# Reading a nanobody interface, one substitution at a time

The target is a bacterial TfoX N-terminal domain-containing protein: MAPKHDGFRDFVLDQLNGLPGLTHRAMFGGYGLYCGRVFFGIIHKGRLYFKTNAATAPRYREREMKRFRPNAKQTLNTYYEVPVDVLEDAGELTIWAQQASNL

The starting binder is a nanobody: QVQLVESGGGLVQAGGSLRLSCAASGFTYRVWRMEWYRQAPGKEREGEKLARINGHGTRYADSVKGRFTISRDNAKNTVYLQMNSLKPEDTAVYYCNVFSLSSSGLSADYWGQGTQVTVSA

Backbone model:
């Protein structure tokens, strides 16, 4: 039997290898991402979400990205799914992560 | 069908070398990462990640740094693990893992069946 791991989490961490101070902690069936002490991102069920504000949320919405729903009854209004084209570009992903961590 | 075929395992004396191969086929999406893991006897829930290769380079566990080398042949979709200076504690079943991501963002991990490496004193 092959060992279990979270390949998507590992992929995200590899893409963000250049982000100083990145750590992750388990939460509700996924992971919270931190830059230093700042919680800025969520990995949940094979998807990545970043924190947004009024200035940054529109670029997620124009890509039709959805907000994070930790369960059927809750939505975290400021966390949006990262588009796959950003996710696949480590430089761009790092820029988006840095912006999310500085809100 | 996605297939991962490991080969190159076997019995070797301490101090010896082996080269493991993992040939990947059937992928329709981009392969982002290939890794080697091992699971020692009696540790069925504690697989150890040994080495990873992706577009950013290679990374190794401290237990194998300087002794093991991961490499890949992109034309053949094959990843290798060169294992030198083998020790009895390296005895384990060795697994390859491939991570892929579809254009819609669906992720998948694929695992081989494993290949036994036994290092005798």
């Amino acid at each position: 039997m092959a060992p279990k791991h979270d390949g998507f989490r590992d992929f995200v961490l590899d893409q963000l290898n250049g982000l100083p101070g990145l750590t992750h902690r388990a939460m509700f069936g996924g992971y919270g991402l931190y830059c230093g002490r700042v919680f800025f991102g969520i990995i949940h069920k094979g998807r990545l979400y970043f924190k947004t504000n009024a200035a940054t949320a529109p670029r997620y919405r124009e890509r039709e990205m959805k907000r994070f729903r930790p369960n059927a009854k809750q939505t975290l209004n400021t966390y949006y799914e990262v588009p796959v084209d950003v996710l696949e570009d480590a430089g761009e992903l790092t820029i988006w992560a840095q912006q999310a961590s500085n809100l | 069908q996605v297939q991962l075929v490991e080969s190159g395992g076997g019995l070797v004396q301490a101090g010896g070398s082996l080269r493991l191969s993992c040939a990947a086929s059937g992928f329709t999406y981009r392969v982002w990462r290939m890794e080697w893991y091992r699971q020692a006897p009696g540790k069925e829930r504690e697989g150890e990640k040994l080495a990873r290769i992706n577009g950013h380079g290679t990374r190794y566990a401290d237990s194998v740094k300087g002794r093991f080398t991961i490499s890949r042949d992109n034309a053949k979709n094959t990843v290798y693990l060169q294992m030198n200076s083998l020790k009895p504690e390296d005895t384990a079943v060795y697994y390859c893992n491939v991570f892929s991501l579809s254009s819609s963002g669906l992720s998948a991990d694929y695992w081989g069946q494993g290949t036994q490496v036994t290092v005798s004193a």

The site includes the target's N-terminal loop, with Pro3 and His5, and the helix that follows. There, target Gly7, Phe8 and Phe11 form a nonpolar patch beside the acidic Asp10 and Asp14. Another helical stretch supplies target Val84, Leu87 and Glu88.

All structures and outcomes here come from computation, not from measurement. Numbering runs sequentially along each chain rather than by an antibody scheme, and residues belong to the binder unless marked as the target's. The parent sequence is the best design so far.

## Round 1: F99V

Problem: Phe99, in CDR3, rests against target Gly7, Phe8 and Phe11. Does F99V improve predicted binding, or is it a liability?

Solution: It's a severe liability, and the model cannot place the variant reliably. Valine is hydrophobic, but probably too short to cover the patch as the ring does. The parent sequence stays.

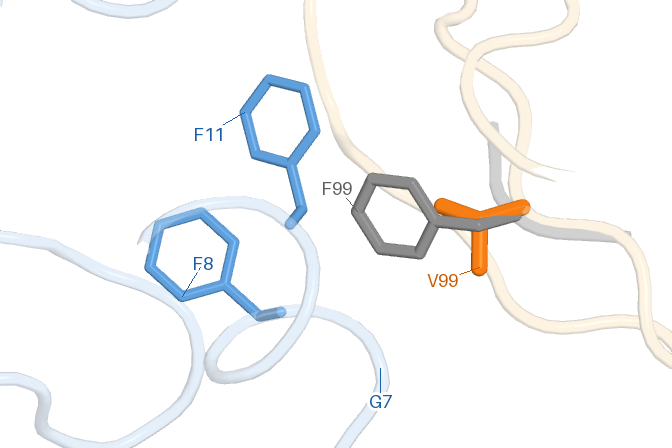
F99V laid onto the parent's pose, with the old side chain gray, the new one orange, and target Gly7, Phe8 and Phe11 blue. In every panel, a dashed line is a polar contact in that particular model; a bond that most other predictions lack is treated as absent in the text.

## Round 2: S102K

Problem: Ser102, in CDR3, only grazes target Val84 and Glu88. Would S102K hurt how this binder sticks to the target?

Solution: No, it's predicted to have no real effect. Lysine brushes target Val84 and forms no salt bridge, so its charge probably remains in solvent. Serine stays.

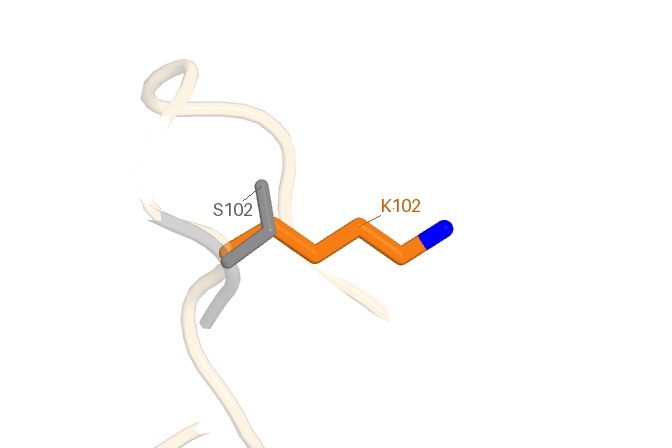
S102K, with no target residue near enough to draw.

## Round 3: N97H

Problem: Asn97, at the base of CDR3, hardly reaches target His5. Is the N97H variant going to bind the target worse?

Solution: No, better, by prediction. His97 lies against target His5, suggesting that a ring offers more useful surface than an amide. Elsewhere, Arg33 gains a salt bridge to target Asp14, Asp109 stops packing against target His5, and Lys49 nears the like-charged target Arg9. N97H joins the parent sequence.

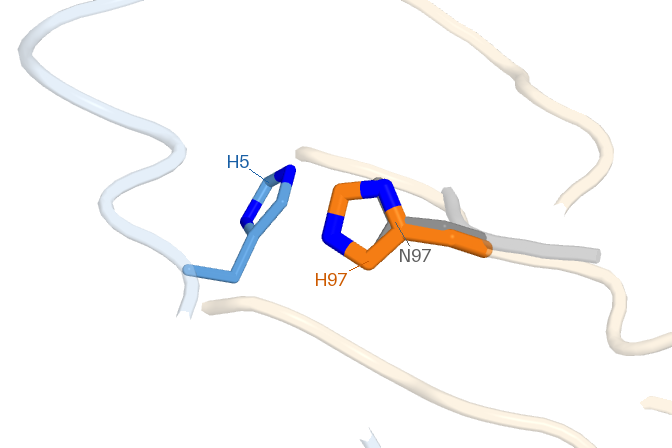
N97H beside target His5.

## Round 4: R52V

Problem: Arg52, in CDR2, forms a salt bridge with target Asp14. Relative to the parent sequence, is the R52V variant a tighter or a looser binder?

Solution: Tighter, the model says. Valine makes no lasting contact, but Arg59 takes up a bridge to target Asp14. With Arg33 also there, Arg52 may have been surplus positive charge around one carboxylate. R52V is carried forward.

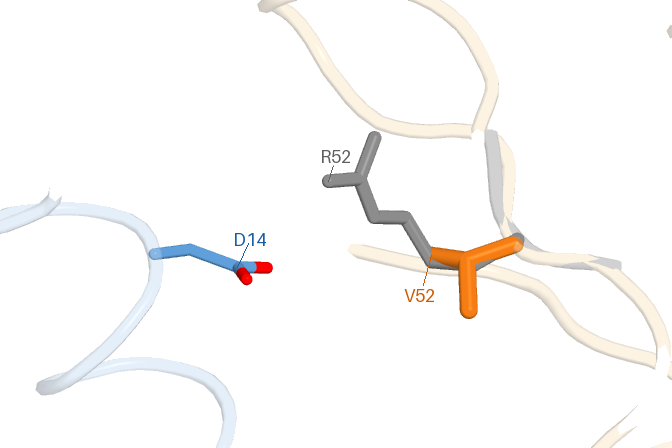
R52V beside target Asp14.

## Round 5: F99H

Problem: In the new parent sequence, Phe99 still covers target Gly7, Phe8 and Phe11. Does F99H improve binding, or is it a liability?

Solution: It's a major predicted liability, leaving no trustworthy pose. Histidine keeps a flat ring, but a smaller, polar one that probably suits this greasy patch poorly. Phenylalanine stays.

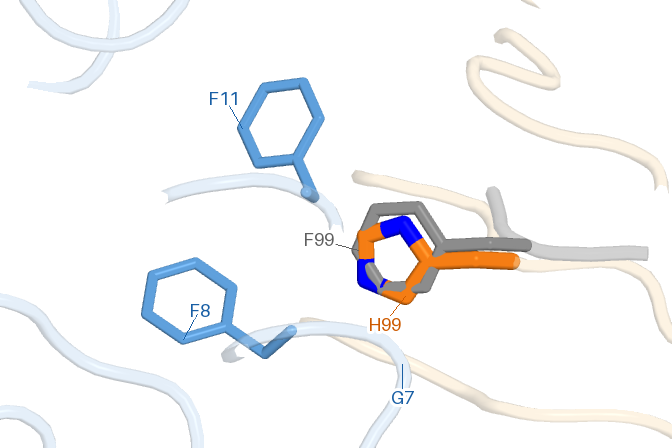
F99H with target Gly7, Phe8 and Phe11.

## Round 6: K49R

Problem: Framework Lys49 makes a salt bridge to target Asp10 while sitting near target Arg9. Would K49R hurt the binder's hold?

Solution: Yes, it's predicted to hurt. Arginine keeps both the bridge and the like-charged neighbor, but Arg33 loses its own bridge to target Asp10. The broader charged group may compete for that carboxylate. Lysine stays.

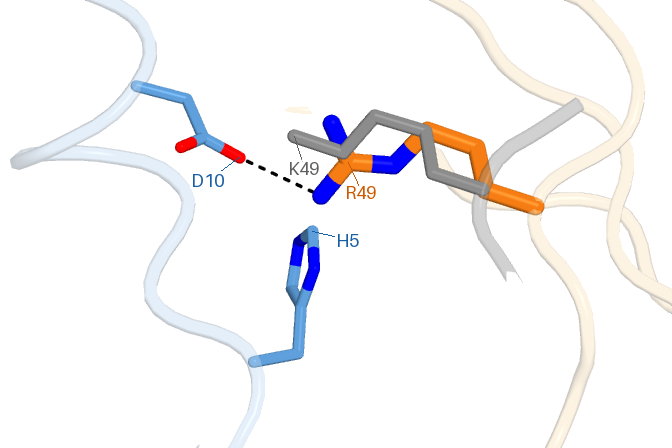
K49R with target His5 and Asp10.

## Round 7: N54R

Problem: Asn54, in CDR2, hydrogen-bonds to target Asp14. Is the N54R variant going to bind worse?

Solution: Yes, worse in the model. Arg54 forms a salt bridge with target Asp14, but Arg59 loses its own, and His56 loses its hydrogen bond to target Gln15. Contacts gained by Tyr95, Leu101 and Ser107 do not compensate. Another arginine seems to crowd this polar network, and the substitution is dropped.

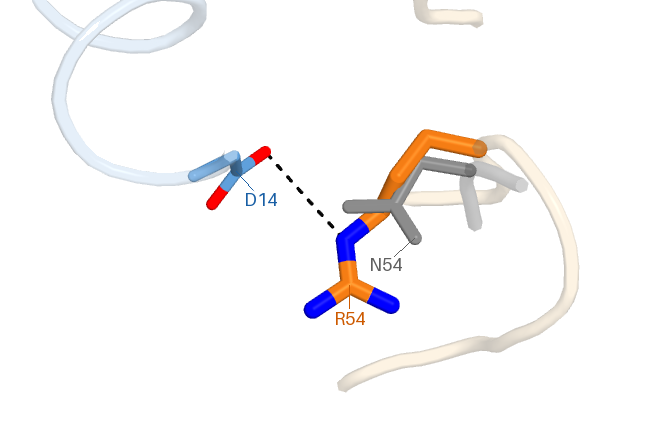
N54R beside target Asp14.

## Round 8: H97S

Problem: His97 lies against target His5. Relative to the parent sequence, is the H97S variant a tighter or a looser binder?

Solution: Looser, as computed. Serine scarcely reaches target His5, Glu35 loses its hydrogen bond to that residue, and Trp111 leaves target Pro3, although Leu101 and Asp109 gain contacts. Both serine and asparagine fare worse than histidine, which suggests that the ring's packing matters. His97 stays.

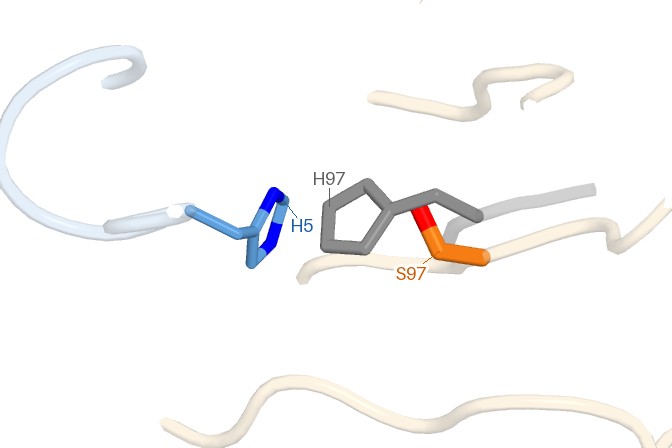
H97S beside target His5.

## Round 9: S103N

Problem: Ser103, in CDR3, skims target Val84 and Glu88. Does S103N improve binding, or is it a liability?

Solution: It's a predicted liability. Asparagine keeps only a faint contact with target Val84. Tyr95 and Leu101 gain packing, while Arg33 trades its salt bridge with target Asp10 for a backbone hydrogen bond. That trade may be the cost, though the link is indirect. Serine stays.

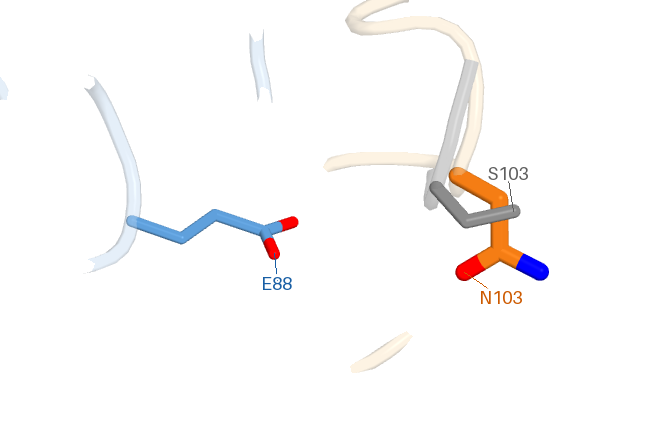
S103N with target Glu88.

## Round 10: N54H

Problem: Asn54 offers its amide as a hydrogen-bond partner to target Asp14. Would N54H hurt how the binder sticks?

Solution: Yes, it's expected to hurt. Histidine leans on target Asp14 without that bond, and new packing by Leu101 and Ser107 does not rescue it. Taken with N54R, this suggests that a compact, neutral donor fits best. Asparagine stays.

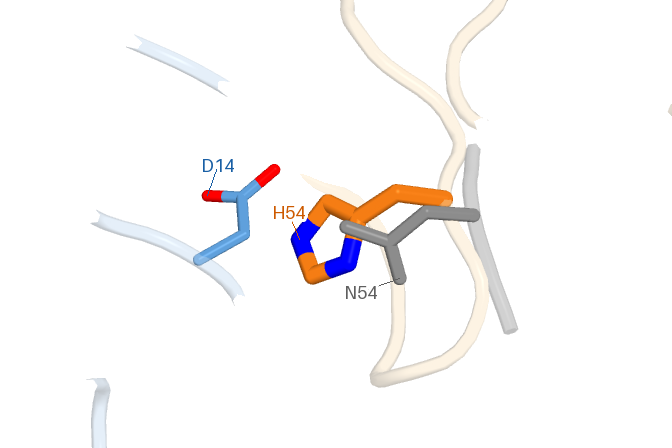
N54H beside target Asp14.

## Round 11: S100T

Problem: Ser100 sits between Phe99 and Leu101 in CDR3 and has no persistent contact with the target. Is the S100T variant going to bind worse?

Solution: No, it's predicted to bind better. Threonine also stays off the target, but Leu101 now packs against target Leu87. The branched side chain may steady the loop. That same contact appears in several losing variants, however, so it cannot explain the gain alone. S100T enters the parent sequence.

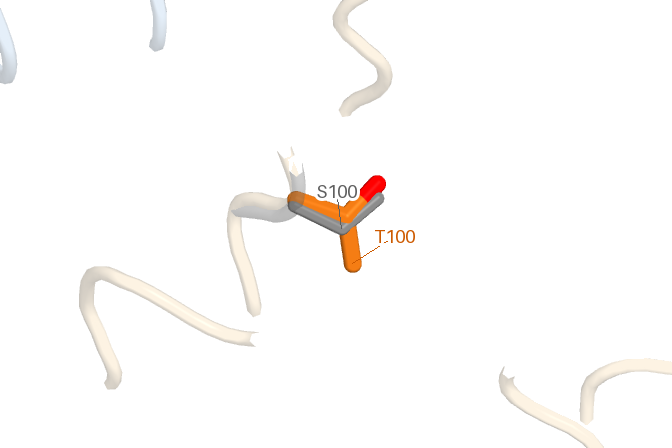
S100T, with no target residue in drawing range.

## Round 12: G105F

Problem: Gly105, in CDR3, makes only glancing contact with target Gly46 and Val84. Is the G105F variant a tighter or a looser binder than the parent sequence?

Solution: Far looser, by prediction, even though the ring meets target Arg47, Glu81, Pro83, Val84 and Leu87. The contacts do not explain this. Perhaps the loop needs glycine's backbone freedom, or accommodates the ring only under strain. Glycine stays.

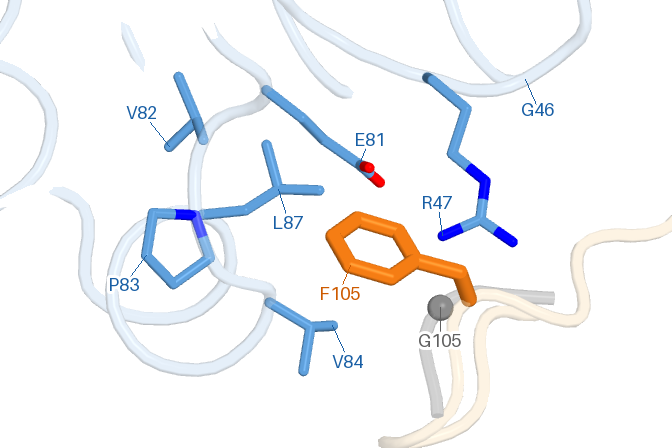
G105F among target Gly46, Arg47, Glu81, Val82, Pro83, Val84 and Leu87.

## Round 13: F99L

Problem: Phe99, now next to Thr100, sits on target Gly7, Phe8 and Phe11. Does F99L improve binding, or is it a liability?

Solution: It's a large liability in the model, and no convincing complex emerges. Leucine is nonpolar and longer than valine, but lacks the flat face that probably lets phenylalanine settle over a glycine and among other rings. It is not kept.

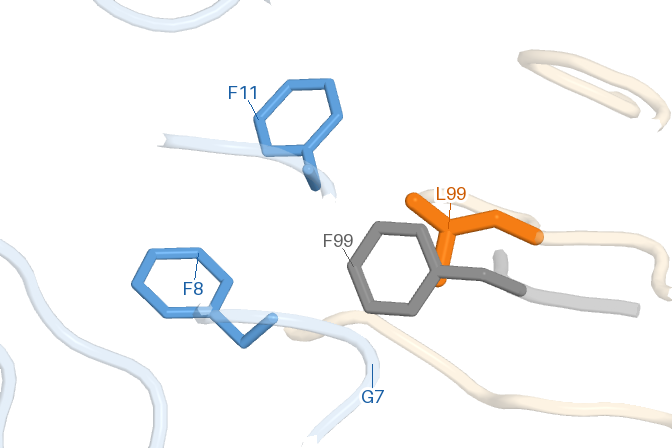
F99L with target Gly7, Phe8 and Phe11.

## Round 14: F99H

Problem: Phe99 touches the same target Gly7, Phe8 and Phe11 as in round 5, but the parent sequence now includes S100T. Would F99H hurt in this setting?

Solution: Yes, it's predicted to hurt badly, and the pose is again uncertain. The improvement next door apparently cannot offset a polar ring on this patch. The parent sequence is unchanged.

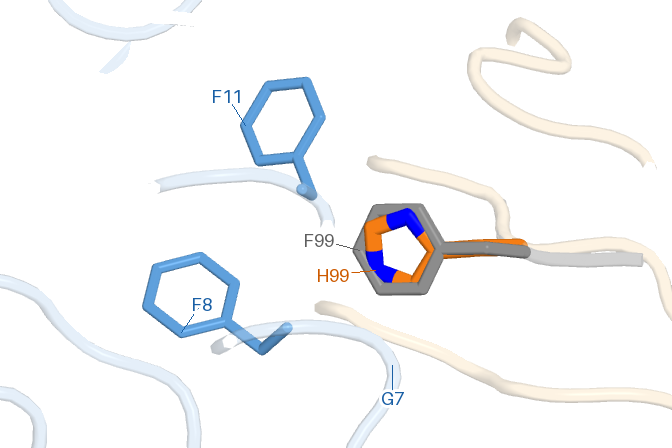
F99H beside target Gly7, Phe8 and Phe11.

## Round 15: S107T

Problem: Ser107, in CDR3, lightly brushes target Phe8 and Gly46. Is the S107T variant going to bind worse?

Solution: Yes, much worse, as modelled. Threonine packs against target Phe8, so the contacts offer no clear cause. Its extra methyl may crowd the loop where it passes the nonpolar patch. Serine stays.

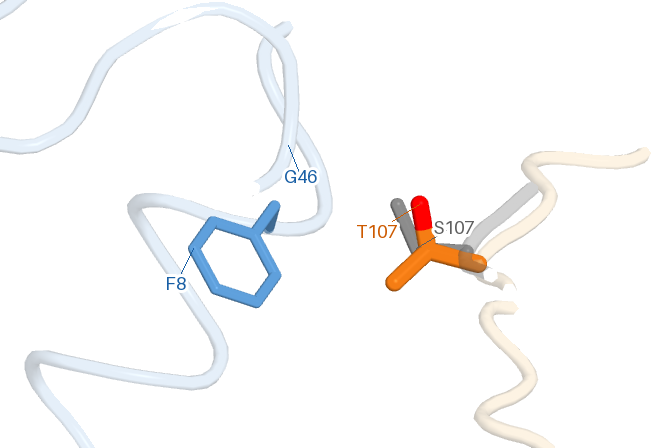
S107T with target Phe8 and Gly46.

## Round 16: S103T

Problem: Ser103 lies just within reach of target Val84 and Glu88. Relative to the parent sequence, is the S103T variant tighter or looser?

Solution: Neither; predicted affinity roughly matches. Threonine keeps both light contacts, and Tyr37 loses its hydrogen bond to target His5 at no evident cost. A small hydroxyl side chain seems acceptable where asparagine is not. With nothing gained, serine stays.

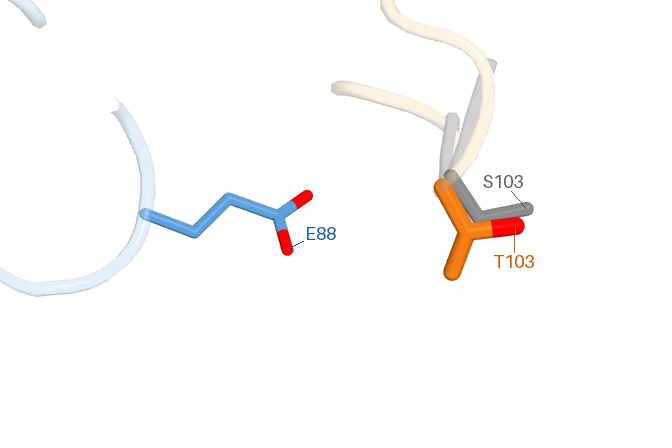
S103T with target Glu88.

## Round 17: S102Y

Problem: Ser102 sits at the fringe of target Val84 and Glu88. Does S102Y improve binding, or is it a liability?

Solution: It's a serious predicted liability. Tyrosine only grazes target Val84, while Leu101 gains contact with target Glu88. His56 gives up its bond to target Gln15 for contacts with target Asn17 and the backbone of target Asp14. Since flexible lysine is tolerated here, the rigid ring may be shifting how the binder sits. Serine stays.

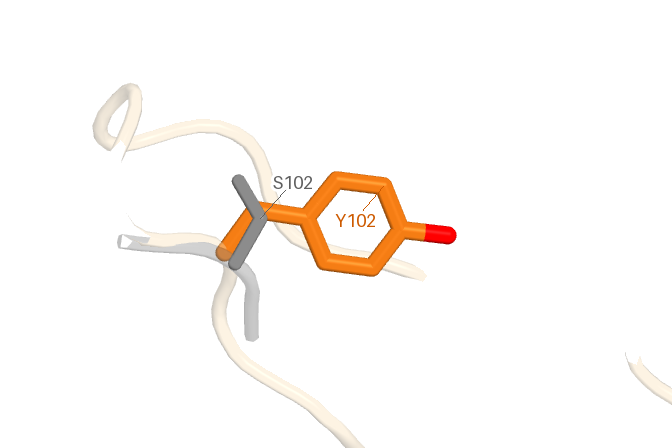
S102Y, with no target residue close enough to show.

## Round 18: F99S

Problem: The ring of Phe99 spans target Gly7, Phe8 and Phe11. Would F99S hurt how this binder sticks?

Solution: Yes, it's predicted to hurt greatly, and the model finds no dependable placement. Small, polar serine presumably leaves the patch uncovered. Phenylalanine stays.

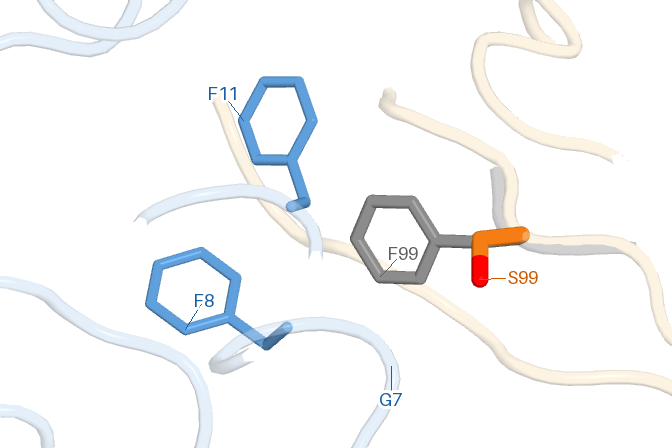
F99S laid onto the parent's pose, with target Gly7, Phe8 and Phe11.

## What this target wants from a binder

The best design is R52V/N97H/S100T, with a confidently modelled interface and far better predicted binding than the start: QVQLVESGGGLVQAGGSLRLSCAASGFTYRVWRMEWYRQAPGKEREGEKLAVINGHGTRYADSVKGRFTISRDNAKNTVYLQMNSLKPEDTAVYYCHVFTLSSSGLSADYWGQGTQVTVSA

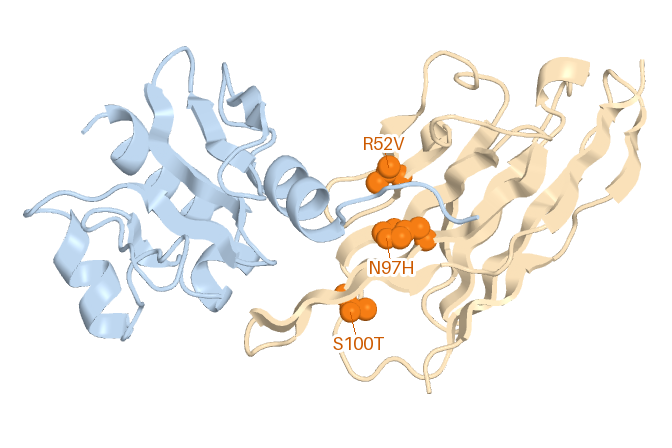
The final complex, with the target pale blue, the binder pale orange and the side chains that differ from the start as orange spheres.

The predictions favor a nonpolar center with phenylalanine at position 99, over target Gly7, Phe8 and Phe11. Valine, leucine, histidine and serine all fall far short. Trp32 and Leu101 share target Phe11, though neither is varied here. At target His5, the predictions favor a histidine ring at 97, alongside framework Tyr37 and Trp111.

Around target Asp10 and Asp14, they favor well-placed positive charge over simply more of it. Arg33, Lys49 and Arg59 supply the salt bridges, Asn54 adds a neutral hydrogen bond, and His56 bonds to target Gln15. Arginine at 49, 52 or 54 does worse than lysine, valine and asparagine, respectively.

In the rest of CDR3, the predictions favor threonine at 100, serine or threonine at 103, glycine at 105 and serine at 107. They disfavor tyrosine at 102, asparagine at 103, phenylalanine at 105 and even one extra methyl at 107. Along this loop, touching more of the target does not by itself improve predicted binding.